Exploring an antibody interface with an ArsC family regulator

The starting design was an antibody Fv that sat against a largely helical patch of a bacterial ArsC family transcriptional regulator. Every structure and outcome here reflects how a computational model saw the interface, and none was measured in a lab.

Target: MDDNEFSYELRLIHKDNPKANEVREWMKKSGLDLKRFFNTNGKVFKELNLKVRWASLSEEELLSLLESDGMLHKRPVLVGDDFVLTGFKLAEWESKLKG

Starting design: VH: EVQLQQSGTVLARPGASVKMSCEASGYTFTDKYMHWLKKRPGQGLEWIGTIDPEDGETSYNQRFKGKAKLTAVTSTSTAYMELSSLTNEDSAVYYCTRSSLFTPTNRSMDYWGQGTTLTVSS VL: DIQMTQTTSSLSASLGDRVTISCRASQDIRIDLTWYQQKPDGTVKLLIYYSFLLQSGVPSRFSGSGSGTDYSLTISNLEQEDVANYFCQQTRSSVITFGGGTKLEIK

Predicted starting complex, target first:
């Protein structure tokens, strides 16, 4: 049996931008802060000056931005039963998928 | 300094065609979408269409299909709009504007040209 | 098409006042709403995008709020330079549409 096929979900953010409530659930499941779900090196993040503005924006405002513009979202997202990983890091993904 | 410099006032007869220009400077021309807008006295702004200067792909307001043709020349950083079969209803001020953000999903407009006035009269 | 409505076409206020300009969308546009200022000389400035994000270089006396269908632009401590036409734009739909504008004057 191929165990690798049923233990995770890969979200294609550019086609299926997650809703604010989905990201809240992922934060709870993973323990990751909201910023970990943002593409902080992306052009749109820089153009909106979100690094400077971060402390002045509410969680609701930040989640609304993330929901409205998929270019702000960190990609890819891997959702498992008891973990969420953002961004591709080969060692981290292999640890979760093989273990 | 970002600038959008539009071509000058046009006086035209009904039935003619005109081509107006928008020369961009101060940024990488192919990084931002370019929009064209129409403003008549006593009426709100109307969106005519949008061009991606990188590949020339366009989208039009259905009301302006067949009326307007958008093109762009990357070597001169210039966008163009041609209006055909002119009527009195085409008399207006026309603006070129650029998208404020890289993203294709948000088309807010941070820099505007000064406008080109077209007057169509017999 | 998404219709954008600004029911107040003109507004008079005094220096130092707090004024609010409204914009309504005919359907849910989430936070995809932009505010512009057009000065009497015809120059246009982007003030706010995503309903609440202030554009760089715009004075902090400008603020925006709203989501869904109802949006507001607020100017606190009104100054003479704020005499302008203020209009909204939705950025949700592939067909771009604008509000009709609200002219602000100082009495």
């Amino acid at each position: 049996m191929d165990d690798n096929e049923f233990s995770y979900e890969l979200r294609l953010i550019h086609k299926d931008n997650p809703k604010a409530n989905e990201v809240r659930e992922w934060m709870k499941k993973s323990g990751l802060d909201l910023k970990r779900f943002f593409n902080t090196n992306g052009k749109v993040f820089k153009e909106l000056n979100l690094k400077v503005r971060w402390a002045s924006l509410s969680e609701e405002e930040l989640l609304s931005l993330l929901e409205s513009d998929g270019m702000l979202h960190k990609r890819p997202v891997l959702v498992g039963d008891d973990f969420v990983l953002t961004g591709f890091k080969l060692a981290e993904w292999e640890s979760k998928l093989k273990g | 300094e970002v600038q959008l410099q539009q071509s000058g006032t046009v006086l035209a007869r009904p039935g003619a065609s005109v081509k107006m220009s928008c020369e961009a400077s101060g940024y990488t021309f192919t990084d931002k979408y370019m929009h064209w807008l129409k403003k008549r006295p006593g009426q709100g702004l109307e969106w005519i269409g949008t061009i991606d200067p990188e590949d020339g792909e366009t989208s039009y307001n259905q009301r302006f299909k067949g009326k307007a043709k958008l093109t762009a020349v990357t070597s001169t950083s210039t966008a163009y709009m041609e209006l055909s079969s002119l009527t009195n209803e085409d008399s207006a001020v026309y603006y070129c504007t650029r998208s404020s953000l890289f993203t294709p999903t948000n088309r807010s407009m941070d820099y505007w040209g000064q406008g080109t006035t077209l007057t169509v009269s017999s | 098409d998404i219709q954008m409505t600004q029911t107040t076409s003109s507004l008079s206020a005094s220096l130092g006042d707090r004024v609010t300009i409204s914009c309504r969308a005919s359907q849910d546009i989430r936070i995809d709403l932009t505010w512009y200022q057009q000065k009497p000389d015809g120059t246009v400035k982007l003030l706010i995008y995503y309903s609440f994000l202030l554009q760089s270089g715009v004075p902090s006396r400008f603020s925006g709020s709203g989501s869904g269908t109802d949006y507001s632009l607020t100017i606190s401590n009104l100054e003479q330079e704020d005499v302008a036409n203020y209009f909204c734009q939705q950025t949700r739909s592939s067909v771009i549409t604008f509000g009709g504008g609200t002219k602000l004057e100082i009495k």

Binder residues carry HC or LC for the heavy or light chain, numbered sequentially along each; residues without a prefix belong to the target.

The second LC loop, CDR-L2, laid LC Y50, LC F52 and LC L53 over a hydrophobic patch of L48, L57 and L65. Nearby, LC I31 in CDR-L1 rested on S64, L65 and S68. CDR-H3 reached K43, V44, E47, D69 and M71, while HC K32 formed a salt bridge with E47. Each variant was built on and compared with the best design so far, called the template.

The first variant paired HC S100K with LC F52L and was predicted to be neutral. The CDR-H3 serine had only grazed E47, and lysine found no stable partner. LC F52 had covered L57, E61 and L65, whereas leucine kept only E61. New LC hydrogen bonds to R53, E67 and S68 may have offset that loss. The template stayed the same.

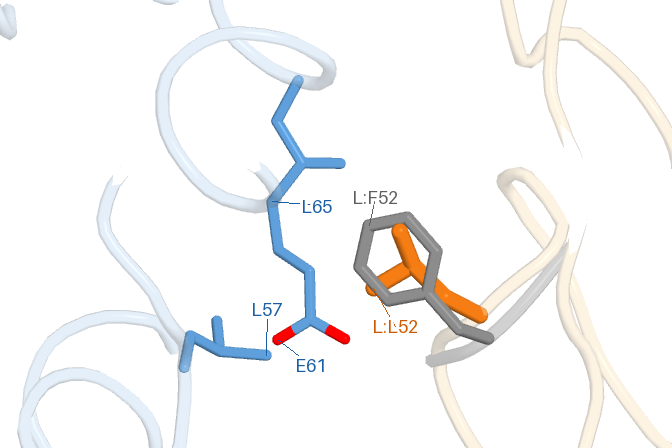
LC F52L beside L57, E61 and L65, with the old side chain gray, the new one orange and target residues blue. In every panel, a dashed line is a polar contact in that particular model; a bond that most other predictions lack is treated as absent in the text.

With LC Y50H and LC L53F, the modelled interaction got much weaker. No reliable binding pose emerged, leaving only the old contacts as a guide. The tyrosine had lain against L48 and L65 and hydrogen-bonded to D69, and the leucine had nestled among L48, R53, L57 and L65. Histidine may have fallen short, or phenylalanine may have crowded the patch.

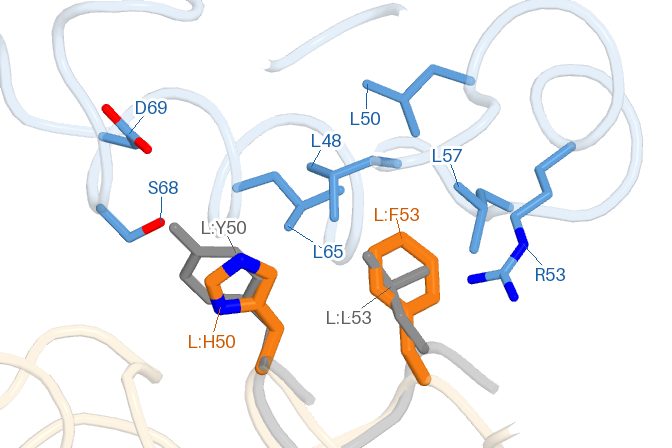
LC L53F and LC Y50H near L48, R53, L57, L65 and D69.

HC F102Y with LC L53T was disfavored by the calculation, which again could not place the antibody with confidence. HC F102 had leaned on K43 and M71, and tyrosine added a hydroxyl to that ring. Threonine offered the hydrophobic patch a shorter, more polar side chain, a plausible but unproven cause.

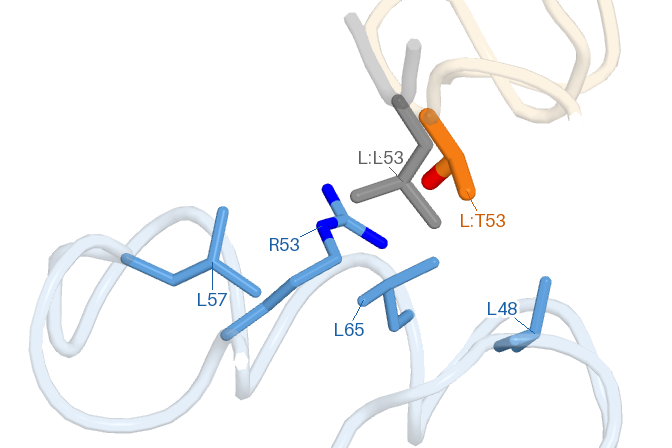
LC L53T near L48, R53, L57 and L65.

Combining LC F52Y and LC Q55I gave a variant predicted to bind far worse. Its pose was uncertain. The glutamine, also in CDR-L2, had merely brushed R53, so suspicion fell on the new hydroxyl beside L57 and L65, although the swaps were not separated.

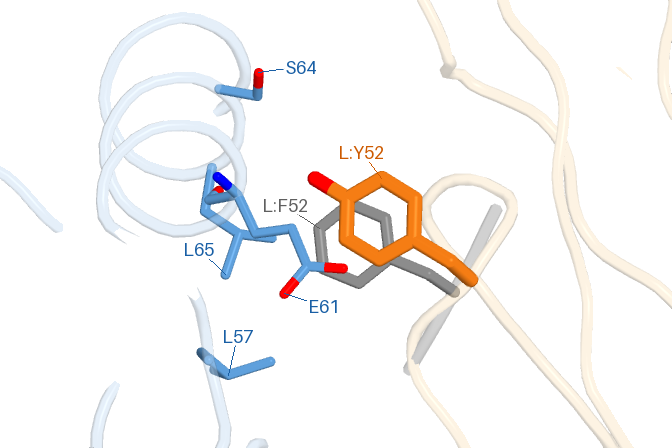
LC F52Y near L57, E61 and L65, with the variant overlaid on the earlier design's pose.

HC T105K together with LC L54Q left the modelled interaction about the same. In CDR-H3, lysine skimmed S68 much as threonine had. LC L54 had hydrogen-bonded to R53 through its backbone, and glutamine preserved that bond, as one would expect when the side chain takes no part in it. Neither swap was kept.

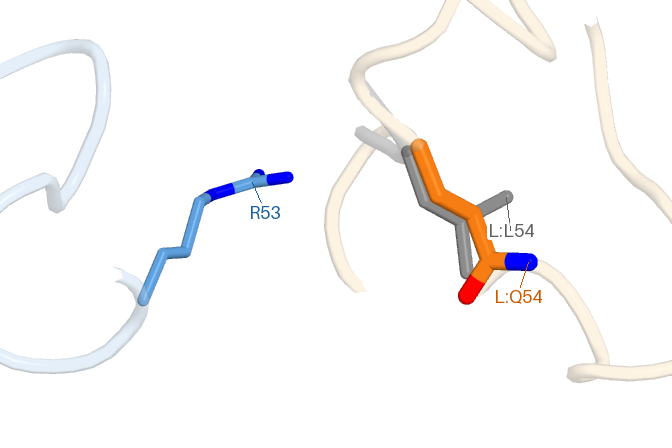
LC L54Q beside R53.

The calculation disfavored HC F102L with LC I31N and gave no trustworthy pose. Leucine removed the ring that had met K43 and M71. Asparagine put a polar amide where isoleucine had fitted against S64, L65 and S68, a likely cost next to the nonpolar L65.

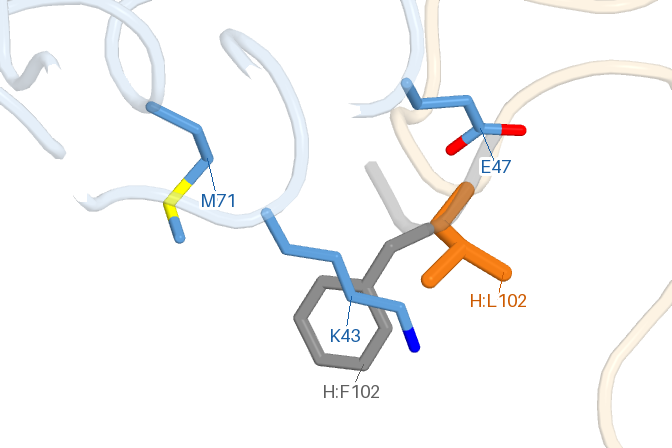
HC F102L near K43, E47 and M71.

On its own, HC F102R was predicted to be beneficial. The local contacts did not explain this: arginine gave up the packing on K43 and M71 and the backbone bond to E47, and brought a positive charge near K43. The HC K32 salt bridge disappeared too. However, HC L101 now packed against E47, LC R30 bonded to the E67 backbone and LC D32 to S68, so a broader resettling may have helped. This variant became the template.

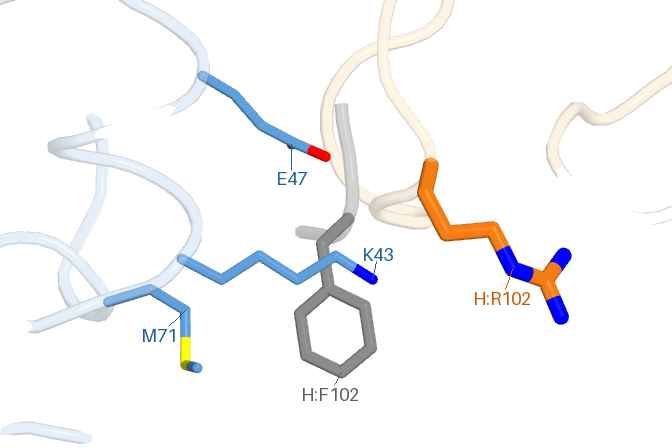
HC F102R near K43, E47 and M71.

LC Y50T and LC L54Y weakened the modelled interaction. LC Y54 still made the backbone bond to R53. Threonine, though, retained only L65 and lost the tyrosine's hold on L48 and D69, while the CDR-L1 bonds to E67 and S68 also broke. Losing a long ring with a polar tip seemed the likelier cause.

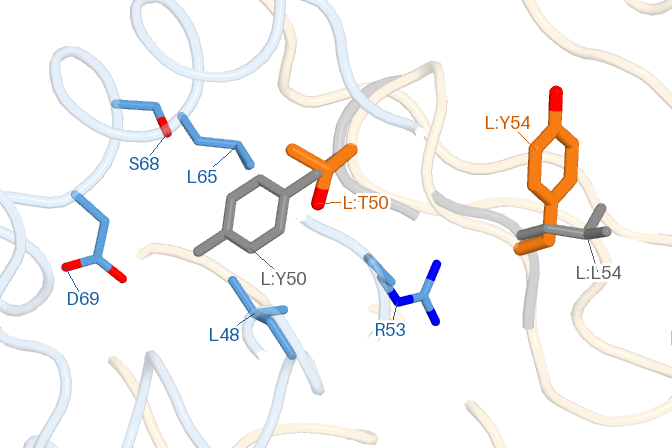
LC Y50T and LC L54Y near L48, R53, L65 and D69.

For LC R30K with LC Y49F, predicted binding was essentially unchanged. Lysine remained near the similarly charged K19 but dropped arginine's contacts with E67 and S68. In the framework, phenylalanine kept the packing on L48 without the tyrosine's hydrogen bond to R53. Those lost contacts appeared dispensable, and the template stood.

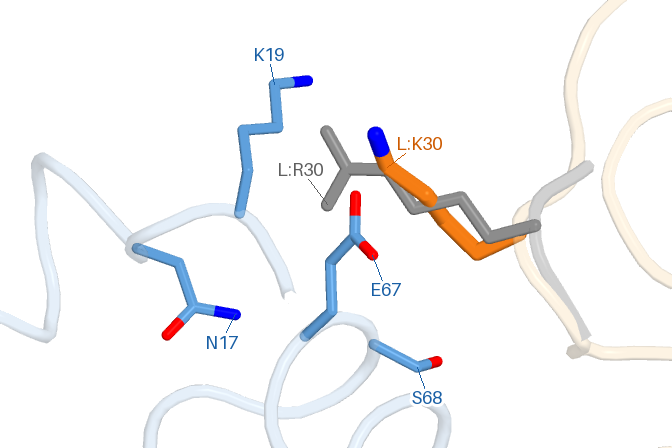
LC R30K near K19, E67 and S68.

A variant carrying HC L101H and LC I31L was predicted to bind worse. Histidine scarcely reached E47, against which the CDR-H3 leucine had packed. LC L31 met the same residues as isoleucine, but the neighboring LC D32 lost its bond to S68. Either the looser HC contact or the altered branching could have been responsible.

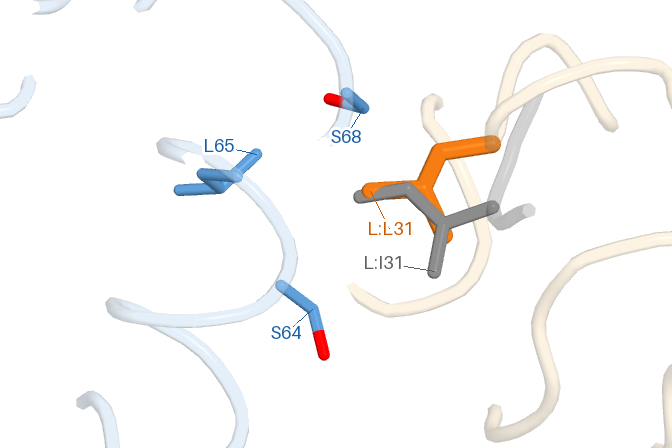
LC I31L beside S64, L65 and S68.

The single swap HC T105R made no real difference to the prediction. Threonine had hardly met D69, while the longer arginine reached the S68 backbone with a hydrogen bond. An added bond evidently did not guarantee a better design, and the swap was set aside.

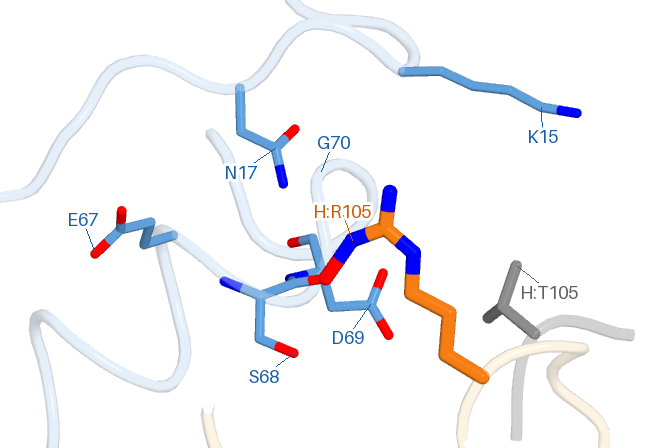
HC T105R near E67, S68 and D69.

LC F52R plus LC L53I was strongly disfavored. Without a dependable pose, the reason had to be inferred. Arginine might have seemed a match for E61, but it put a charge where phenylalanine had also covered L57 and L65. Isoleucine simultaneously changed the shape presented to L48, R53 and L57.

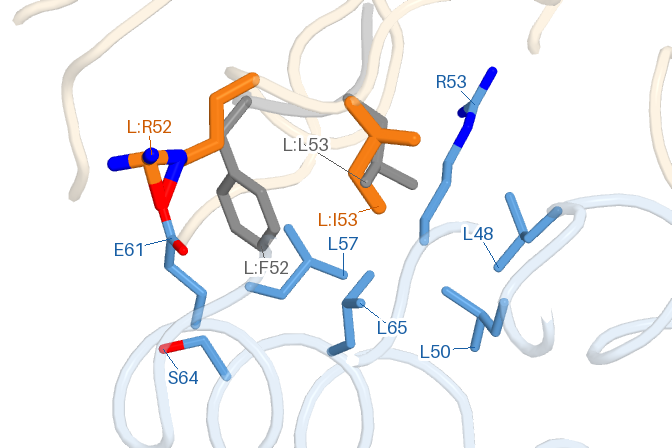
LC L53I and LC F52R near L48, R53, L57, E61 and L65.

HC R102A with LC R30N came out neutral in the calculation. Both removed a positive charge from beside a target lysine. Alanine packed against K43 and restored the backbone bond to E47, and the HC K32 salt bridge returned. Asparagine traded the bond to E67 for bonds to S68 and the S64 backbone. The template was retained, though neither arginine looked essential.

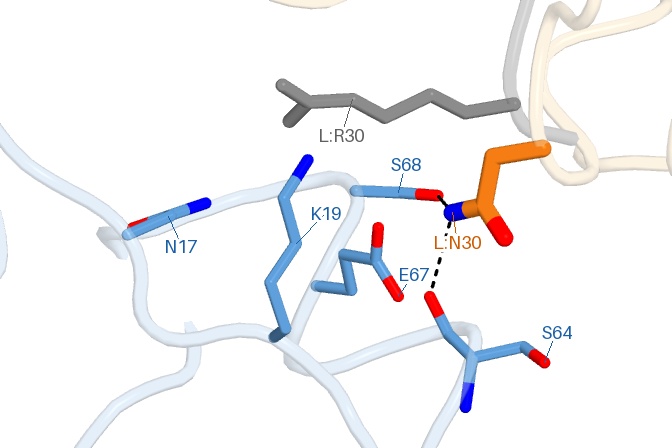
LC R30N near K19, S64, E67 and S68.

Pairing LC I31N with LC R92T was predicted to be deleterious. Asparagine hydrogen-bonded to S64 but abandoned the packing on L65 and S68. In CDR-L3, threonine lost the arginine's bond to the S68 backbone. A new salt bridge from LC D28 to K19 apparently could not compensate.

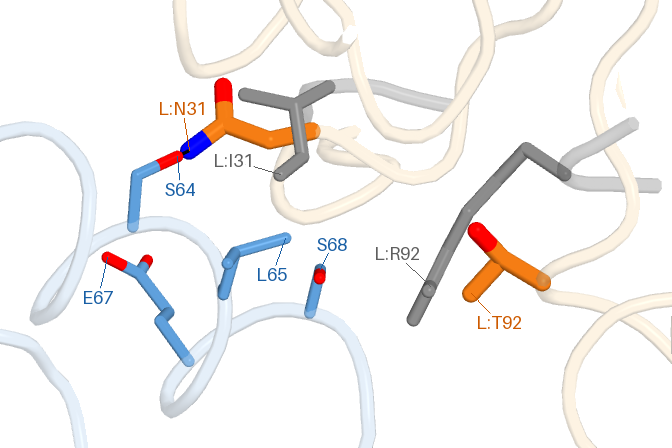
LC I31N and LC R92T near S64, L65, E67 and S68.

The modelled interaction got stronger with HC T103Y and LC R30K. In the template, the CDR-H3 threonine had only skirted V44 and E47. Tyrosine packed against K43, E47 and M71 and hydrogen-bonded to K43, and HC R102 regained a backbone bond to E47. LC K30 kept only the packing on S68. Since LC R30K had earlier been part of a neutral pair, the ring was the likelier contributor, though it was never tried alone. Both swaps entered the template.

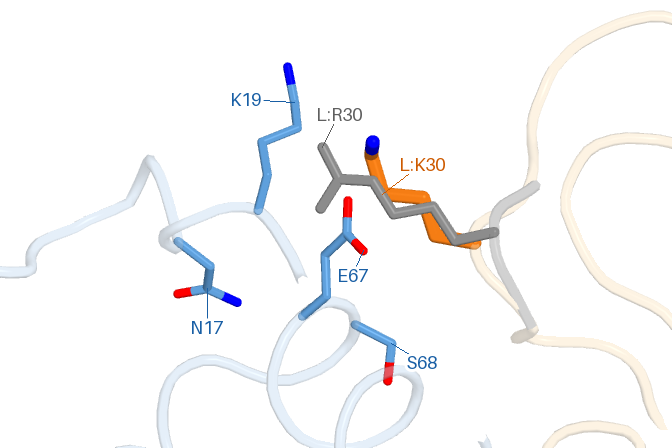
LC R30K near K19, E67 and S68.

Introducing HC Y103W and LC F52K made predicted binding much worse. The model settled on no convincing pose. Tryptophan replaced the tyrosine at K43 with a bulkier ring lacking the hydroxyl, and lysine put a charge beside L57 and L65. Either could have hurt, though the latter echoed the result with LC F52R.

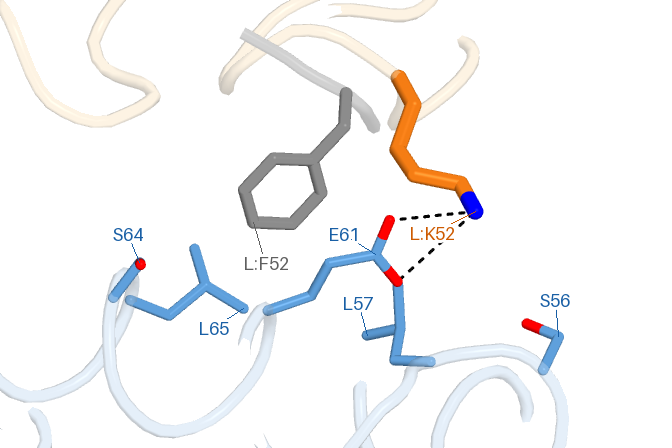
LC F52K near L57, E61 and L65.

HC P104T with LC D32K was favored by the calculation. The CDR-H3 proline had made only glancing contacts, whereas threonine, with both a methyl and a hydroxyl, packed against V44 and hydrogen-bonded to D69. In CDR-L1, lysine replaced an aspartate that barely reached S68 and bonded to that residue's backbone, although LC R92 lost its own bond there. The charge reversal may also have suited the acidic E67 and D69. The pair was carried forward together.

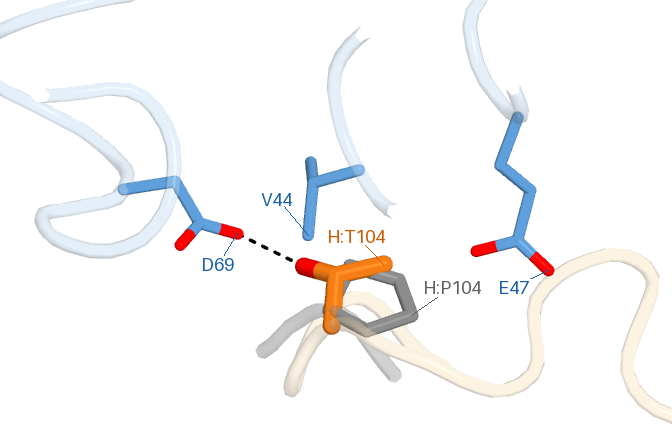
HC P104T beside V44, E47 and D69.

LC I31Q, made alone, was predicted to bind worse. Glutamine kept the contact with S64 but let go of L65 and S68, and LC K32 lost its bond to the S68 backbone. This isolated swap supported the inference that the position favored isoleucine's compact, nonpolar shape.

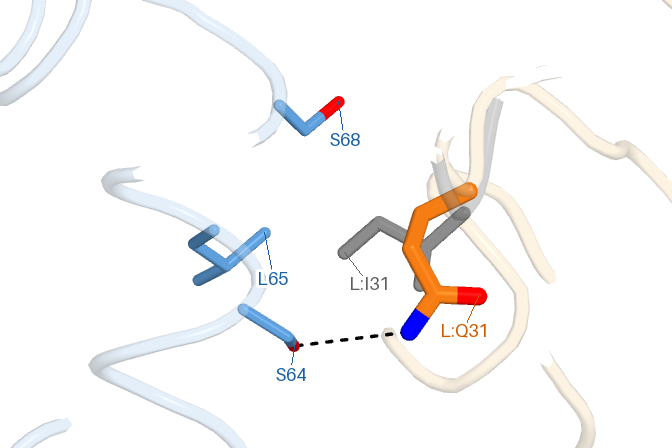
LC I31Q beside S64, L65 and S68.

The best design overall therefore carried HC F102R, HC T103Y, HC P104T, LC R30K and LC D32K. It was predicted to bind far better than the start, with a confidently modelled interface.

Final design: VH: EVQLQQSGTVLARPGASVKMSCEASGYTFTDKYMHWLKKRPGQGLEWIGTIDPEDGETSYNQRFKGKAKLTAVTSTSTAYMELSSLTNEDSAVYYCTRSSLRYTTNRSMDYWGQGTTLTVSS VL: DIQMTQTTSSLSASLGDRVTISCRASQDIKIKLTWYQQKPDGTVKLLIYYSFLLQSGVPSRFSGSGSGTDYSLTISNLEQEDVANYFCQQTRSSVITFGGGTKLEIK

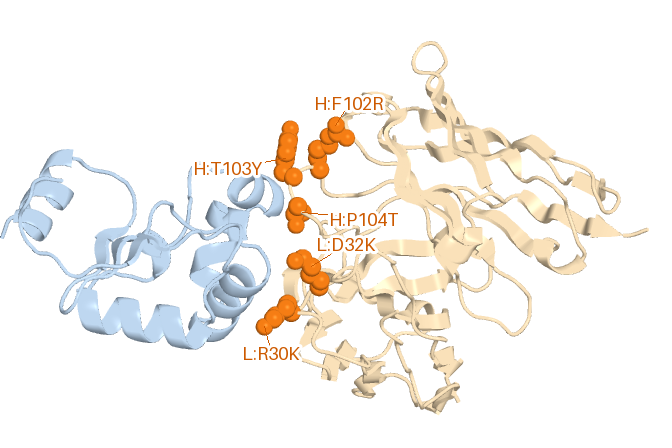
The whole final complex, with the target pale blue, the binder pale orange and side chains that differ from the start as orange spheres.

What did this target want? The predictions favored preserving the cover over L48, L57 and L65: isoleucine at LC 31, tyrosine reaching D69 at LC 50, phenylalanine at LC 52 and leucine at LC 53. LC 54 bonded to R53 through its backbone, and its side chain seemed less important.

Around that core, the calculations favored leucine at HC 101 against E47 and L48, tyrosine at HC 103 against K43, and threonine at HC 104 between V44 and D69. Arginine at HC 102 was preferred to phenylalanine, although alanine served about as well in a paired swap. Lysines at LC 30 and LC 32 suited the stretch around E67 and S68, with LC K30 forming a salt bridge to E67 in the final model.

The changes to avoid, by these predictions, were polar side chains at LC 31, a charge or hydroxyl at LC 52, smaller residues at LC 50 and reshaping at LC 53. Most of that evidence came from paired swaps, so it spoke more firmly for protecting the hydrophobic patch as a whole than for any one position.